Substitutions in an antibody Fv designed against a Thalassospira glyoxalase

Target sequence, a glyoxalase from Thalassospira or one domain of it: MYCHDIDAMVAFYSTHFGYQAFTRDGDRIVELRRADGGLILMLHPAGKGQKAGQSLIKLVFDVEDVESTRNTLIKAGVDVGPIHQADNYQFANLKDPAKNSVSISSRAFA

Starting Fv: VH: QVQLVQSGAEVKKPGASVKVSCKAFGYKFAWHLIHWVRQAPGQGLEWVGWIIPYNGNTNYAQKFQGRVTMTRDTSISTAYMELSRLRSDDTAVYYCARQLRTGGGFDIWGQGTMVTVSS VL: DIQMTQSPSSVSASVGDRVTIACRASESIGYDLNWYQQRPGKAPQLLIYAASNLASGVPSRFSGSGSGTDFTLTINSLQPEDFATYYCQQNSFYGSTFGGGTKLEIK

Computed backbone of the complex, before any changes:
């Protein structure tokens, strides 16, 4: 993931989604991993011509309780969209500090 | 060396305000929550609130709501706590503490700042 | 607000003893329970986070257990440096609460 503010991105994913950050001396890249596995995120400095939010990709995080997770995110100062009700699960949309699309969803538990 | 260094002791009169600073060294200030905790002489620990440095968002214990303001300046890796309308029972050592990125424990504490409120 | 009840408020023990300290939350907090040691005149130091994880540099004679509402700190084979006050703590984004403390004194 390319971003102009790597520190904000690390703070966002580690604070709200349980990621741990790993760096190597002299490296510009920060690697984000969860202790329980899953998708590895690699944060790289963006070039001056790269604009935030240009990817047609959405990161979806599985949560058992969308309303509770949304409330926690809002308390922490994250702008989270309304809860959407599907037949047997819910989801809500938000943006990370690089304006990438992120969703919290209970679909995996339905 | 990872550490939090706080401003020096303060003596205040009732009704005044105090602002305590907490400067971070040796780690990415933006990556960790900062908490404030106080301890009156001979008493236990009392949580005052937290600040999220990367976005500035705060949460205060109900007891302090309306009297405390927490801020930060990420350019100098410094957090601040201001407590207004001081009274004698605000006399305490005030600590800042860094929260672990995972698990919620406070792994680094400042040395404490004694705030004395007396007439 | 979540209340944290610590017991006992003080313990008198000898070097080499095994000591247990209890902490009870007023509602379920899952594993969101931390333990701290505080020596007189010093800032608290993290011992245990997330109920059972040893903090960096903490001796293995310390251990934590429990979940939900009932938690225990155990110190096996007390050392002279272990005589201090111990605090449990609940911590979440909604707020944090410390227990009242347990003073561990030499017999």
């Amino acid at each position: 993931m390319y971003c102009h503010d790597i520190d904000a991105m690390v703070a966002f994913y580690s604070t709200h989604f349980g990621y741990q950050a790993f760096t190597r001396d002299g490296d510009r890249i920060v690697e984000l991993r969860r202790a329980d596995g899953g998708l590895i995120l690699m944060l790289h400095p963006a070039g001056k011509g790269q604009k935030a939010g240009q990817s047609l990709i959405k990161l979806v995080f599985d949560v058992e309780d969308v309303e509770s997770t949304r409330n926690t995110l809002i308390k922490a100062g994250v702008d989270v969209g309304p809860i959407h009700q599907a037949d047997n699960y819910q989801f809500a949309n938000l943006k990370d500090p690089a304006k990438n699309s992120v969703s919290i969803s209970s679909r995996a538990f339905a | 060396q990872v550490q939090l260094v706080q401003s020096g002791a303060e003596v205040k009169k009732p009704g005044a305000s105090v602002k305590v600073s907490c400067k971070a060294f040796g780690y990415k200030f933006a990556w960790h929550l900062i908490h404030w905790v106080r301890q009156a002489p001979g008493q236990g620990l009392e949580w005052v609130g937290w600040i999220i440095p990367y976005n500035g968002n705060t949460n205060y214990a109900q007891k302090f709501q309306g009297r405390v303001t927490m801020t930060r300046d990420t350019s100098i890796s410094t957090a601040y706590m201001e407590l207004s309308r001081l009274r004698s029972d605000d006399t305490a050592v005030y600590y800042c503490a860094r929260q672990l990125r995972t698990g919620g424990g406070f792994d680094i504490w400042g040395q404490g700042t004694m705030v004395t409120v007396s007439s | 607000d979540i209340q944290m009840t610590q017991s006992p408020s003080s313990v008198s023990a000898s070097v080499g003893d095994r000591v247990t300290i209890a902490c009870r939350a007023s509602e379920s907090i899952g594993y969101d329970l931390n333990w701290y040691q505080q020596r007189p005149g010093k800032a608290p130091q993290l011992l245990i986070y997330a109920a059972s994880n040893l903090a960096s540099g903490v001796p293995s004679r310390f251990s934590g257990s429990g979940s939900g509402t009932d938690f225990t700190l155990t110190i096996n084979s007390l050392q002279p440096e272990d005589f201090a006050t111990y605090y449990c703590q609940q911590n979440s984004f909604y707020g944090s609460t410390f227990g009242g403390g347990t003073k561990l004194e030499i017999k």

Residues are numbered sequentially along each chain. The prefixes H: and L: mark the antibody's heavy and light chains, and unprefixed residues belong to the target. All structures and effects came from comparing computed models, and none was measured.

The starting Fv sat on a largely helical surface. At the stretch from Asp7 to His16, H:Trp31 lay against Asp7, Val10 and the nearby strand residue Ala21, with H:Tyr54 at Ala11 and H:Arg101 at Ser14. A second helix, bearing Thr72, Lys75 and Ala76, met CDR-H2 and CDR-L3. Each trial was built on the running best and compared with it.

1. H:Ala30Arg, in CDR-H1, was predicted to bind far worse. The alanine had only grazed Asp7 and Ala11, and the variant could not be placed reliably on the target. Although arginine might have paired with Asp7, its long, charged side chain may have been hard to accommodate here.

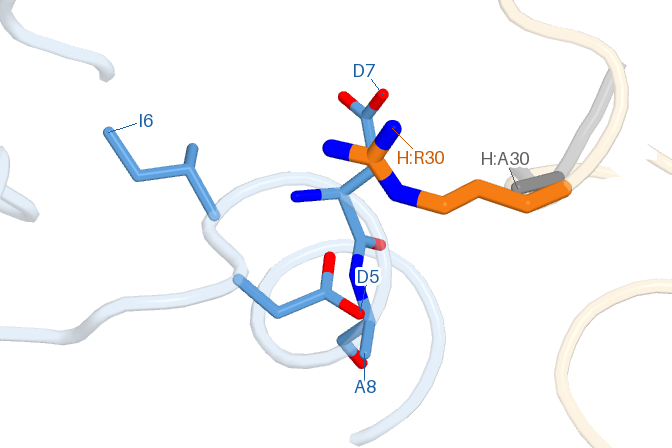
H:Ala30Arg laid onto the earlier pose, with the old side chain in gray, the new one in orange and target residues Asp5 to Ala8 in blue. These views use one predicted model apiece and draw its polar contacts as dashes; the text goes by what most predictions agree on, which may be fewer bonds.

2. Together, H:Trp31Ile, H:Trp50Glu and H:Asn55Trp were predicted to destabilize the complex severely. H:Trp31 had hydrogen-bonded to Asp7 and covered Val10 and Ala21. In CDR-H2, H:Trp50 had brushed Lys75 and Ala76, while H:Asn55 had hydrogen-bonded to the Ala76 backbone. No dependable pose remained, and the damage could not be assigned to any one substitution.

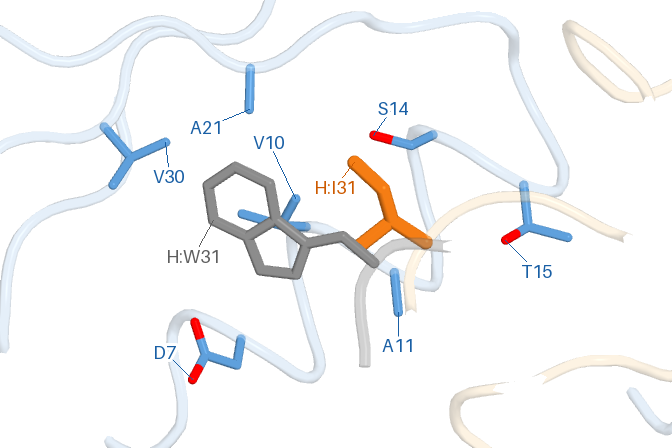
H:Trp31Ile with Asp7, Val10, Ala21 and Val30.

3. L:Phe93Tyr, in CDR-L3, was predicted to bind much worse. Phenylalanine had rested on Thr15, Thr72 and Ala76, bridging the helices, whereas the variant had no well-defined binding mode. Tyrosine adds only a hydroxyl, which suggests that this spot lacked either room or a polar partner for it.

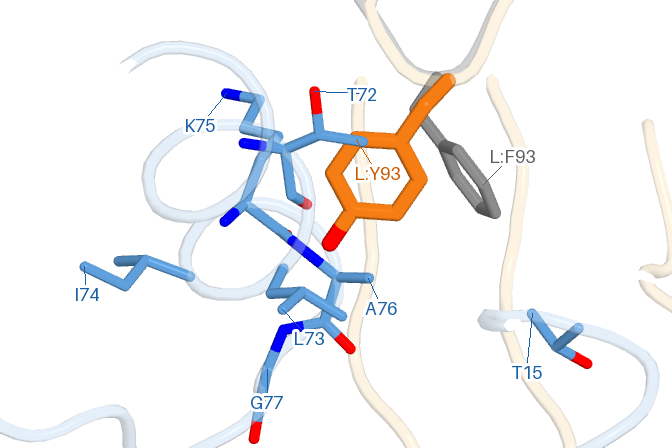
L:Phe93Tyr overlaid on the earlier pose near Thr15, Thr72 and Ala76.

4. With H:Tyr54Ser, in CDR-H2, the Fv was predicted to bind far worse. The tyrosine had lain against Ala11 and Phe12 and hydrogen-bonded to His16. The variant's placement was uncertain, but serine is probably too short to supply that packing or carry its hydroxyl as far.

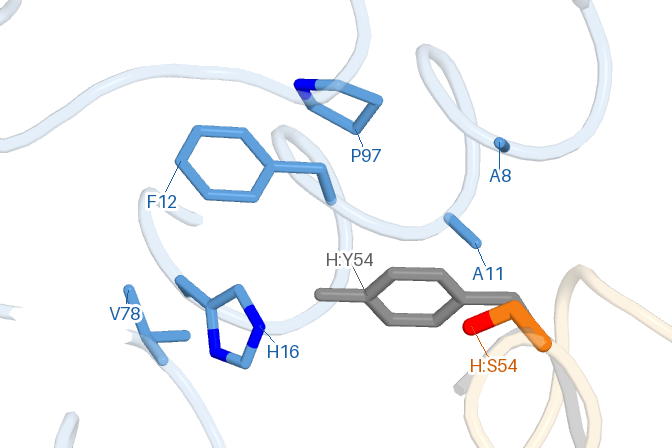
H:Tyr54Ser laid onto the earlier pose beside Ala11, Phe12 and His16.

5. The combination of H:Trp31Glu, H:Tyr54Leu and H:Asn57Arg was predicted to destabilize the complex greatly. It removed the aromatic rings facing Val10 and Ala11 and replaced the CDR-H2 asparagine beside Ala76 and Gly77, leaving no credible pose. Glutamate near Asp7 may have added repulsion, although the individual effects were not separable.

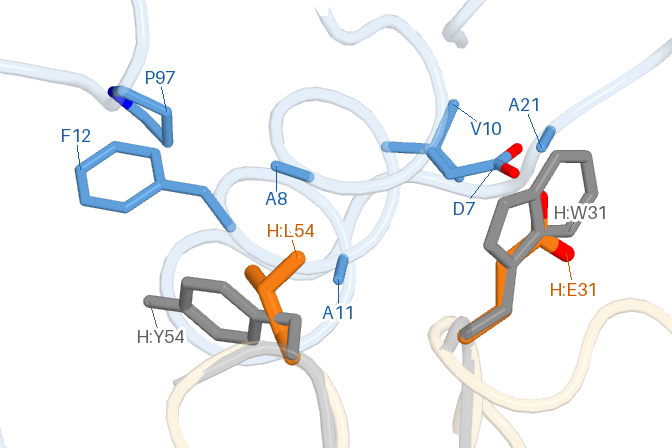
H:Trp31Glu and H:Tyr54Leu overlaid on the earlier pose with Asp7, Val10, Ala11 and Phe12.

6. H:Arg101His, in CDR-H3, was predicted to bind better and replaced the starting Fv as the running best. Arginine had packed only against Ser14. Histidine kept that contact, reached Gly18 and Gln20, and hydrogen-bonded to Gln20. Broader coverage of this loop and strand may have helped, though it need not have been specific to histidine.

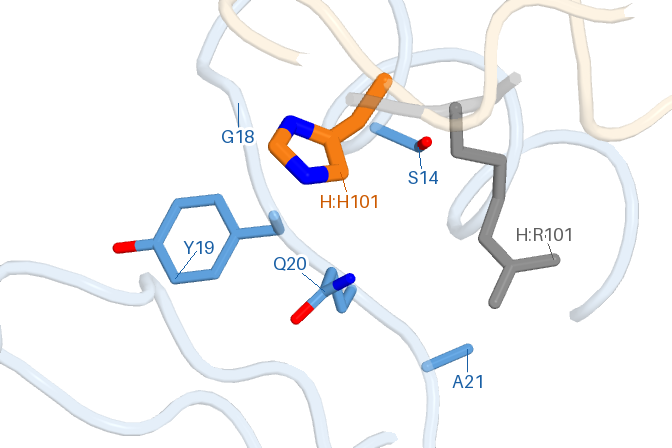
H:Arg101His with Ser14, Gly18 and Gln20.

7. H:His101Leu was predicted to bind about as well, and histidine stayed. Leucine packed against Gln20 alone, without a hydrogen bond. Elsewhere, H:Asn57 and H:Thr102 lost hydrogen bonds to the target backbone and L:Tyr94 lost its packing on Thr72, while H:Tyr54 gained contact with Phe12 and H:Asn57 with Gly77. The Gln20 hydrogen bond therefore appeared dispensable.

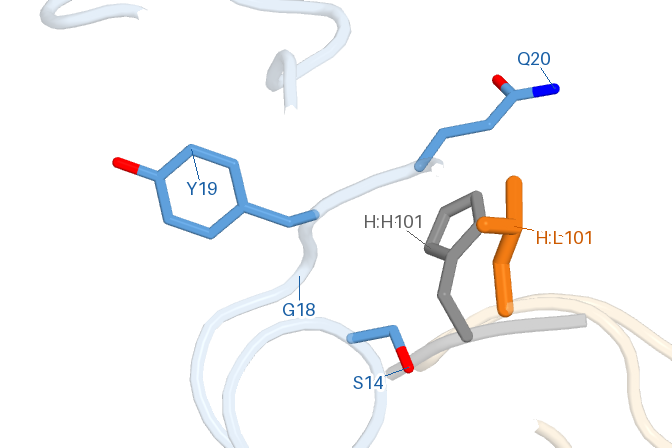
H:His101Leu with Ser14, Gly18, Tyr19 and Gln20.

8. L:Tyr94Leu, in CDR-L3, left predicted binding essentially unchanged and was not carried forward. Tyrosine had contacted Asn71 and Thr72 and hydrogen-bonded to the Thr72 backbone, whereas leucine only skimmed Thr72. The tyrosine's interactions seemed to bring little net benefit.

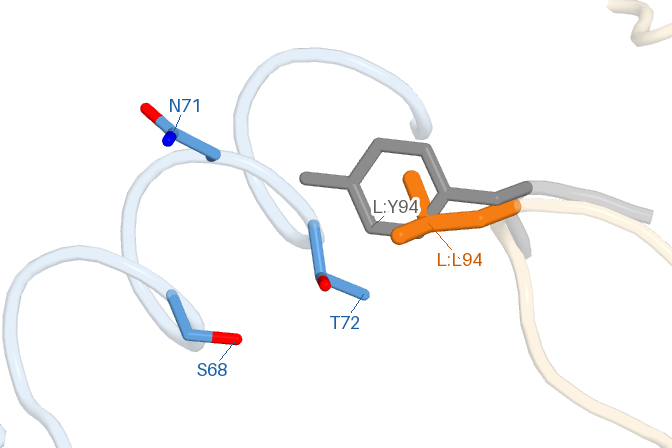
L:Tyr94Leu with Ser68, Asn71 and Thr72.

9. A variant carrying H:Leu33Asn, H:Leu100His and H:Thr102His was predicted to bind far worse. H:Leu33, in CDR-H1, had rested on Thr15. In CDR-H3, H:Leu100 had lain against Gln20, and both it and H:Thr102 had hydrogen-bonded to Ser14 through their backbones. No reliable pose emerged. Polar replacements for the leucines or a distorted loop could each have contributed.

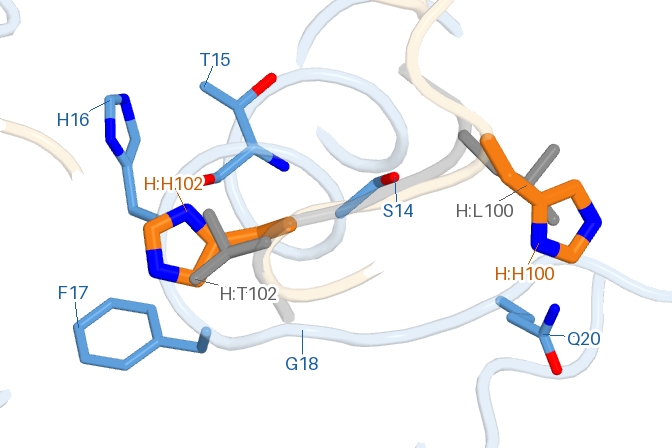
H:Thr102His and H:Leu100His laid onto the earlier pose near Ser14, Thr15 and Gln20.

10. H:Ala30Leu, H:Asn57Lys and L:Phe93Leu were jointly predicted to stabilize the complex, and all entered the running best. H:Leu30 packed against Asp7, where alanine had hardly reached the target. H:Lys57 gave up the asparagine's hydrogen bonds to the Lys75 and Ala76 backbone and lay along Ala76 and Gly77. L:Leu93 held Thr15 and Thr72 but lost Ala76, and H:His101 gained contact with Tyr19. Added packing may explain the gain, but no single substitution could be credited.

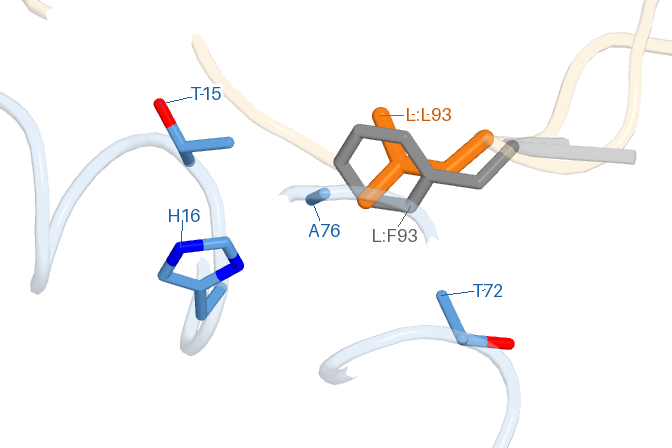
L:Phe93Leu with Thr15, His16, Thr72 and Ala76.

11. The reversion H:His101Arg was predicted to bind comparably, so histidine remained. Arginine now covered Gly18, Tyr19 and Gln20 just as histidine did, although L:Tyr94 lost its hydrogen bond to the Thr72 backbone. Read alongside trial 6, this suggested that reaching Gln20 mattered more than which side chain did so.

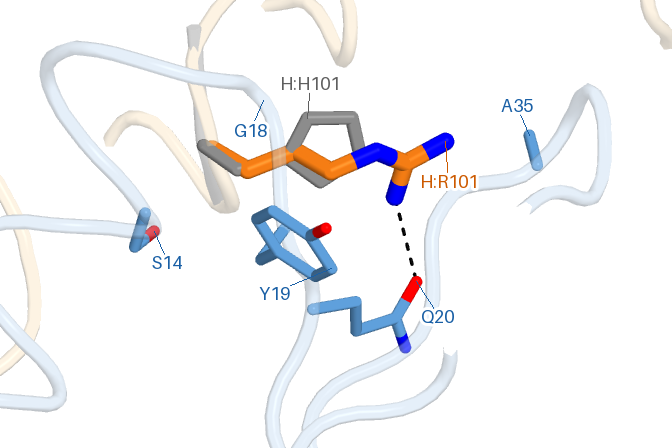
H:His101Arg with Gly18, Tyr19 and Gln20.

12. H:Ile52Leu, H:Thr102Ile and L:Tyr94Leu together were predicted neither to stabilize nor to destabilize the complex appreciably, and were not retained. In CDR-H2, H:Leu52 lost the isoleucine's contact with Ala76 and merely brushed Ala11 and Thr15. H:Ile102 kept the backbone bond to Ser14 but exchanged a hydrogen bond to Thr15 for packing against Thr15, His16 and Phe17. L:Leu94 lay against Thr72 and Lys75. Elsewhere, H:Leu33 left Thr15, H:Asn55 lost its bond to Ala76, and H:His101 traded Tyr19 contact for a Gln20 hydrogen bond. Gains and losses may have cancelled.

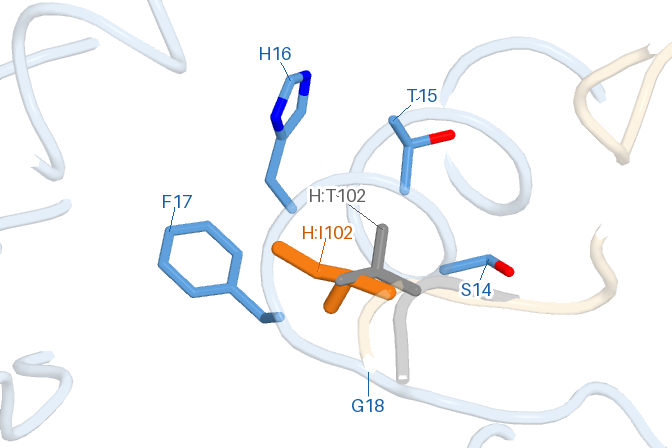
H:Thr102Ile with Ser14, Thr15, His16 and Phe17.

13. L:Tyr94Trp made no clear difference to predicted binding, and the running best stood. Tryptophan kept Asn71 and Thr72, added Lys75, and hydrogen-bonded to Thr72 in place of the tyrosine's backbone bond. H:Trp31 also reached Thr23. These extra contacts brought no evident advantage.

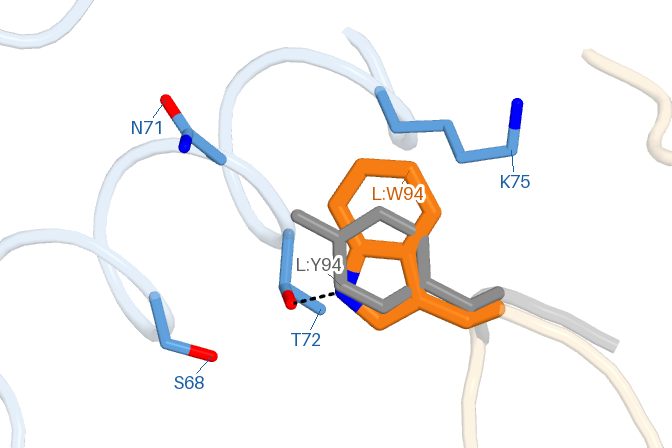
L:Tyr94Trp with Asn71, Thr72 and Lys75.

14. H:Trp31Arg was predicted to destabilize the complex severely. The indole had hydrogen-bonded to Asp7 while covering Val10, Ala21 and Val30, and without it the Fv could not be positioned with confidence. Arginine can also donate hydrogen bonds to aspartate, so the broad nonpolar face was probably what it failed to replace.

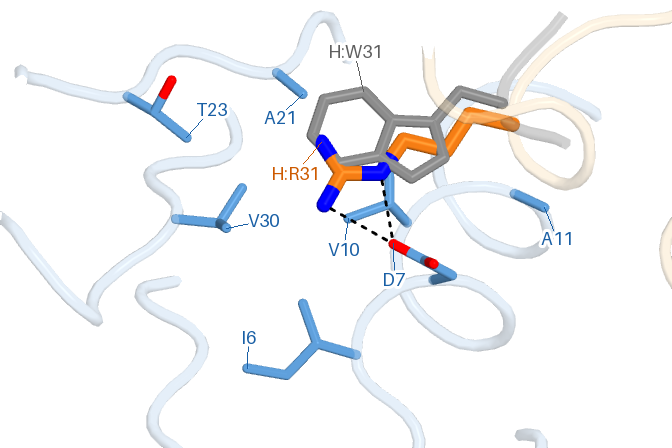
H:Trp31Arg with Asp7, Val10, Ala21 and Val30.

15. With H:Ile52Ser, the Fv was predicted to bind worse. Isoleucine had packed against Ala76, whereas serine made no consistent contact, and the H:Asn55 bond to the Ala76 backbone disappeared. Both interactions had also been lost in trial 12 without a net penalty, so nonpolar bulk here may have mattered, unless that trial's other substitutions compensated.

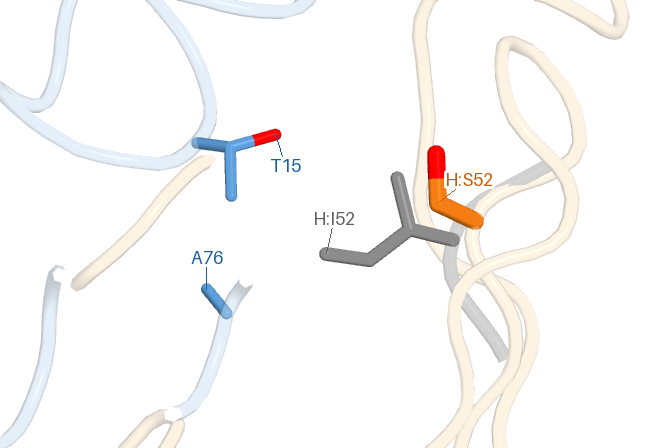
H:Ile52Ser with Thr15 and Ala76.

16. H:Lys57Trp was predicted to bind worse. Tryptophan retained the lysine's contacts with Ala76 and Gly77 and added Lys75, so the contacts did not explain the decline. A bulky, rigid ring may suit this helix end less well than a flexible chain.

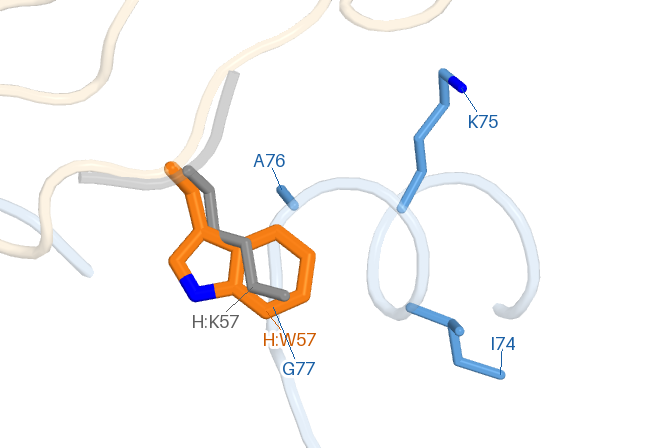
H:Lys57Trp with Lys75, Ala76 and Gly77.

17. L:Tyr94Leu was predicted to bind better and became part of the running best. Leucine gave up the Asn71 contact and the bond to the Thr72 backbone, but packed against Thr72, which it had only skimmed in trial 8. The substitutions from trial 10, including the adjacent L:Leu93, may have changed how it fitted.

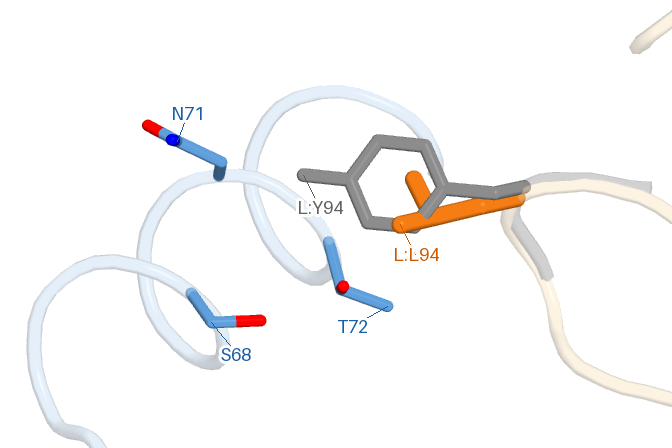
L:Tyr94Leu beside Ser68, Asn71 and Thr72.

The overall best design carried H:Ala30Leu, H:Asn57Lys, H:Arg101His, L:Phe93Leu and L:Tyr94Leu. It was predicted to bind far better than the starting Fv, with moderate confidence in the modelled interface.

Final Fv: VH: QVQLVQSGAEVKKPGASVKVSCKAFGYKFLWHLIHWVRQAPGQGLEWVGWIIPYNGKTNYAQKFQGRVTMTRDTSISTAYMELSRLRSDDTAVYYCARQLHTGGGFDIWGQGTMVTVSS VL: DIQMTQSPSSVSASVGDRVTIACRASESIGYDLNWYQQRPGKAPQLLIYAASNLASGVPSRFSGSGSGTDFTLTINSLQPEDFATYYCQQNSLLGSTFGGGTKLEIK

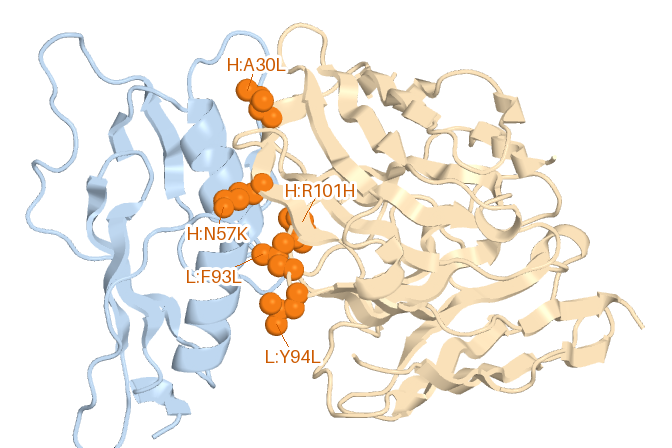
The whole final complex, with the target in pale blue, the Fv in pale orange and side chains that differ from the start as orange spheres.

Along the first helix, the predictions favored large aromatic side chains that can also hydrogen-bond. H:Trp31 joined Asp7 to the patch of Val10, Ala21, Thr23 and Val30. H:Tyr54 stayed on Ala11, though in the final model it also lay against Asp7 and Ala8 and bonded to Asp5 instead of His16. In CDR-H3, histidine, leucine and arginine served comparably at H:101 when they reached Gln20, next to the backbone bond between H:Thr102 and Ser14.

Around Thr15, Thr72 and Ala76, the predictions favored medium-sized nonpolar residues, namely H:Ile52, L:Leu93 and, depending on its surroundings, L:Leu94. Beside them, H:Asn55 and H:Asn59 hydrogen-bonded to the Ala76 backbone and to Lys75, respectively. Support for H:Leu30, H:Lys57 and L:Leu93 applied only to the set. The models argued against arginine at H:30 or H:31, serine at H:52 or H:54, tyrosine at L:93 and tryptophan at H:57, and additional contacts alone did not ensure better predicted binding.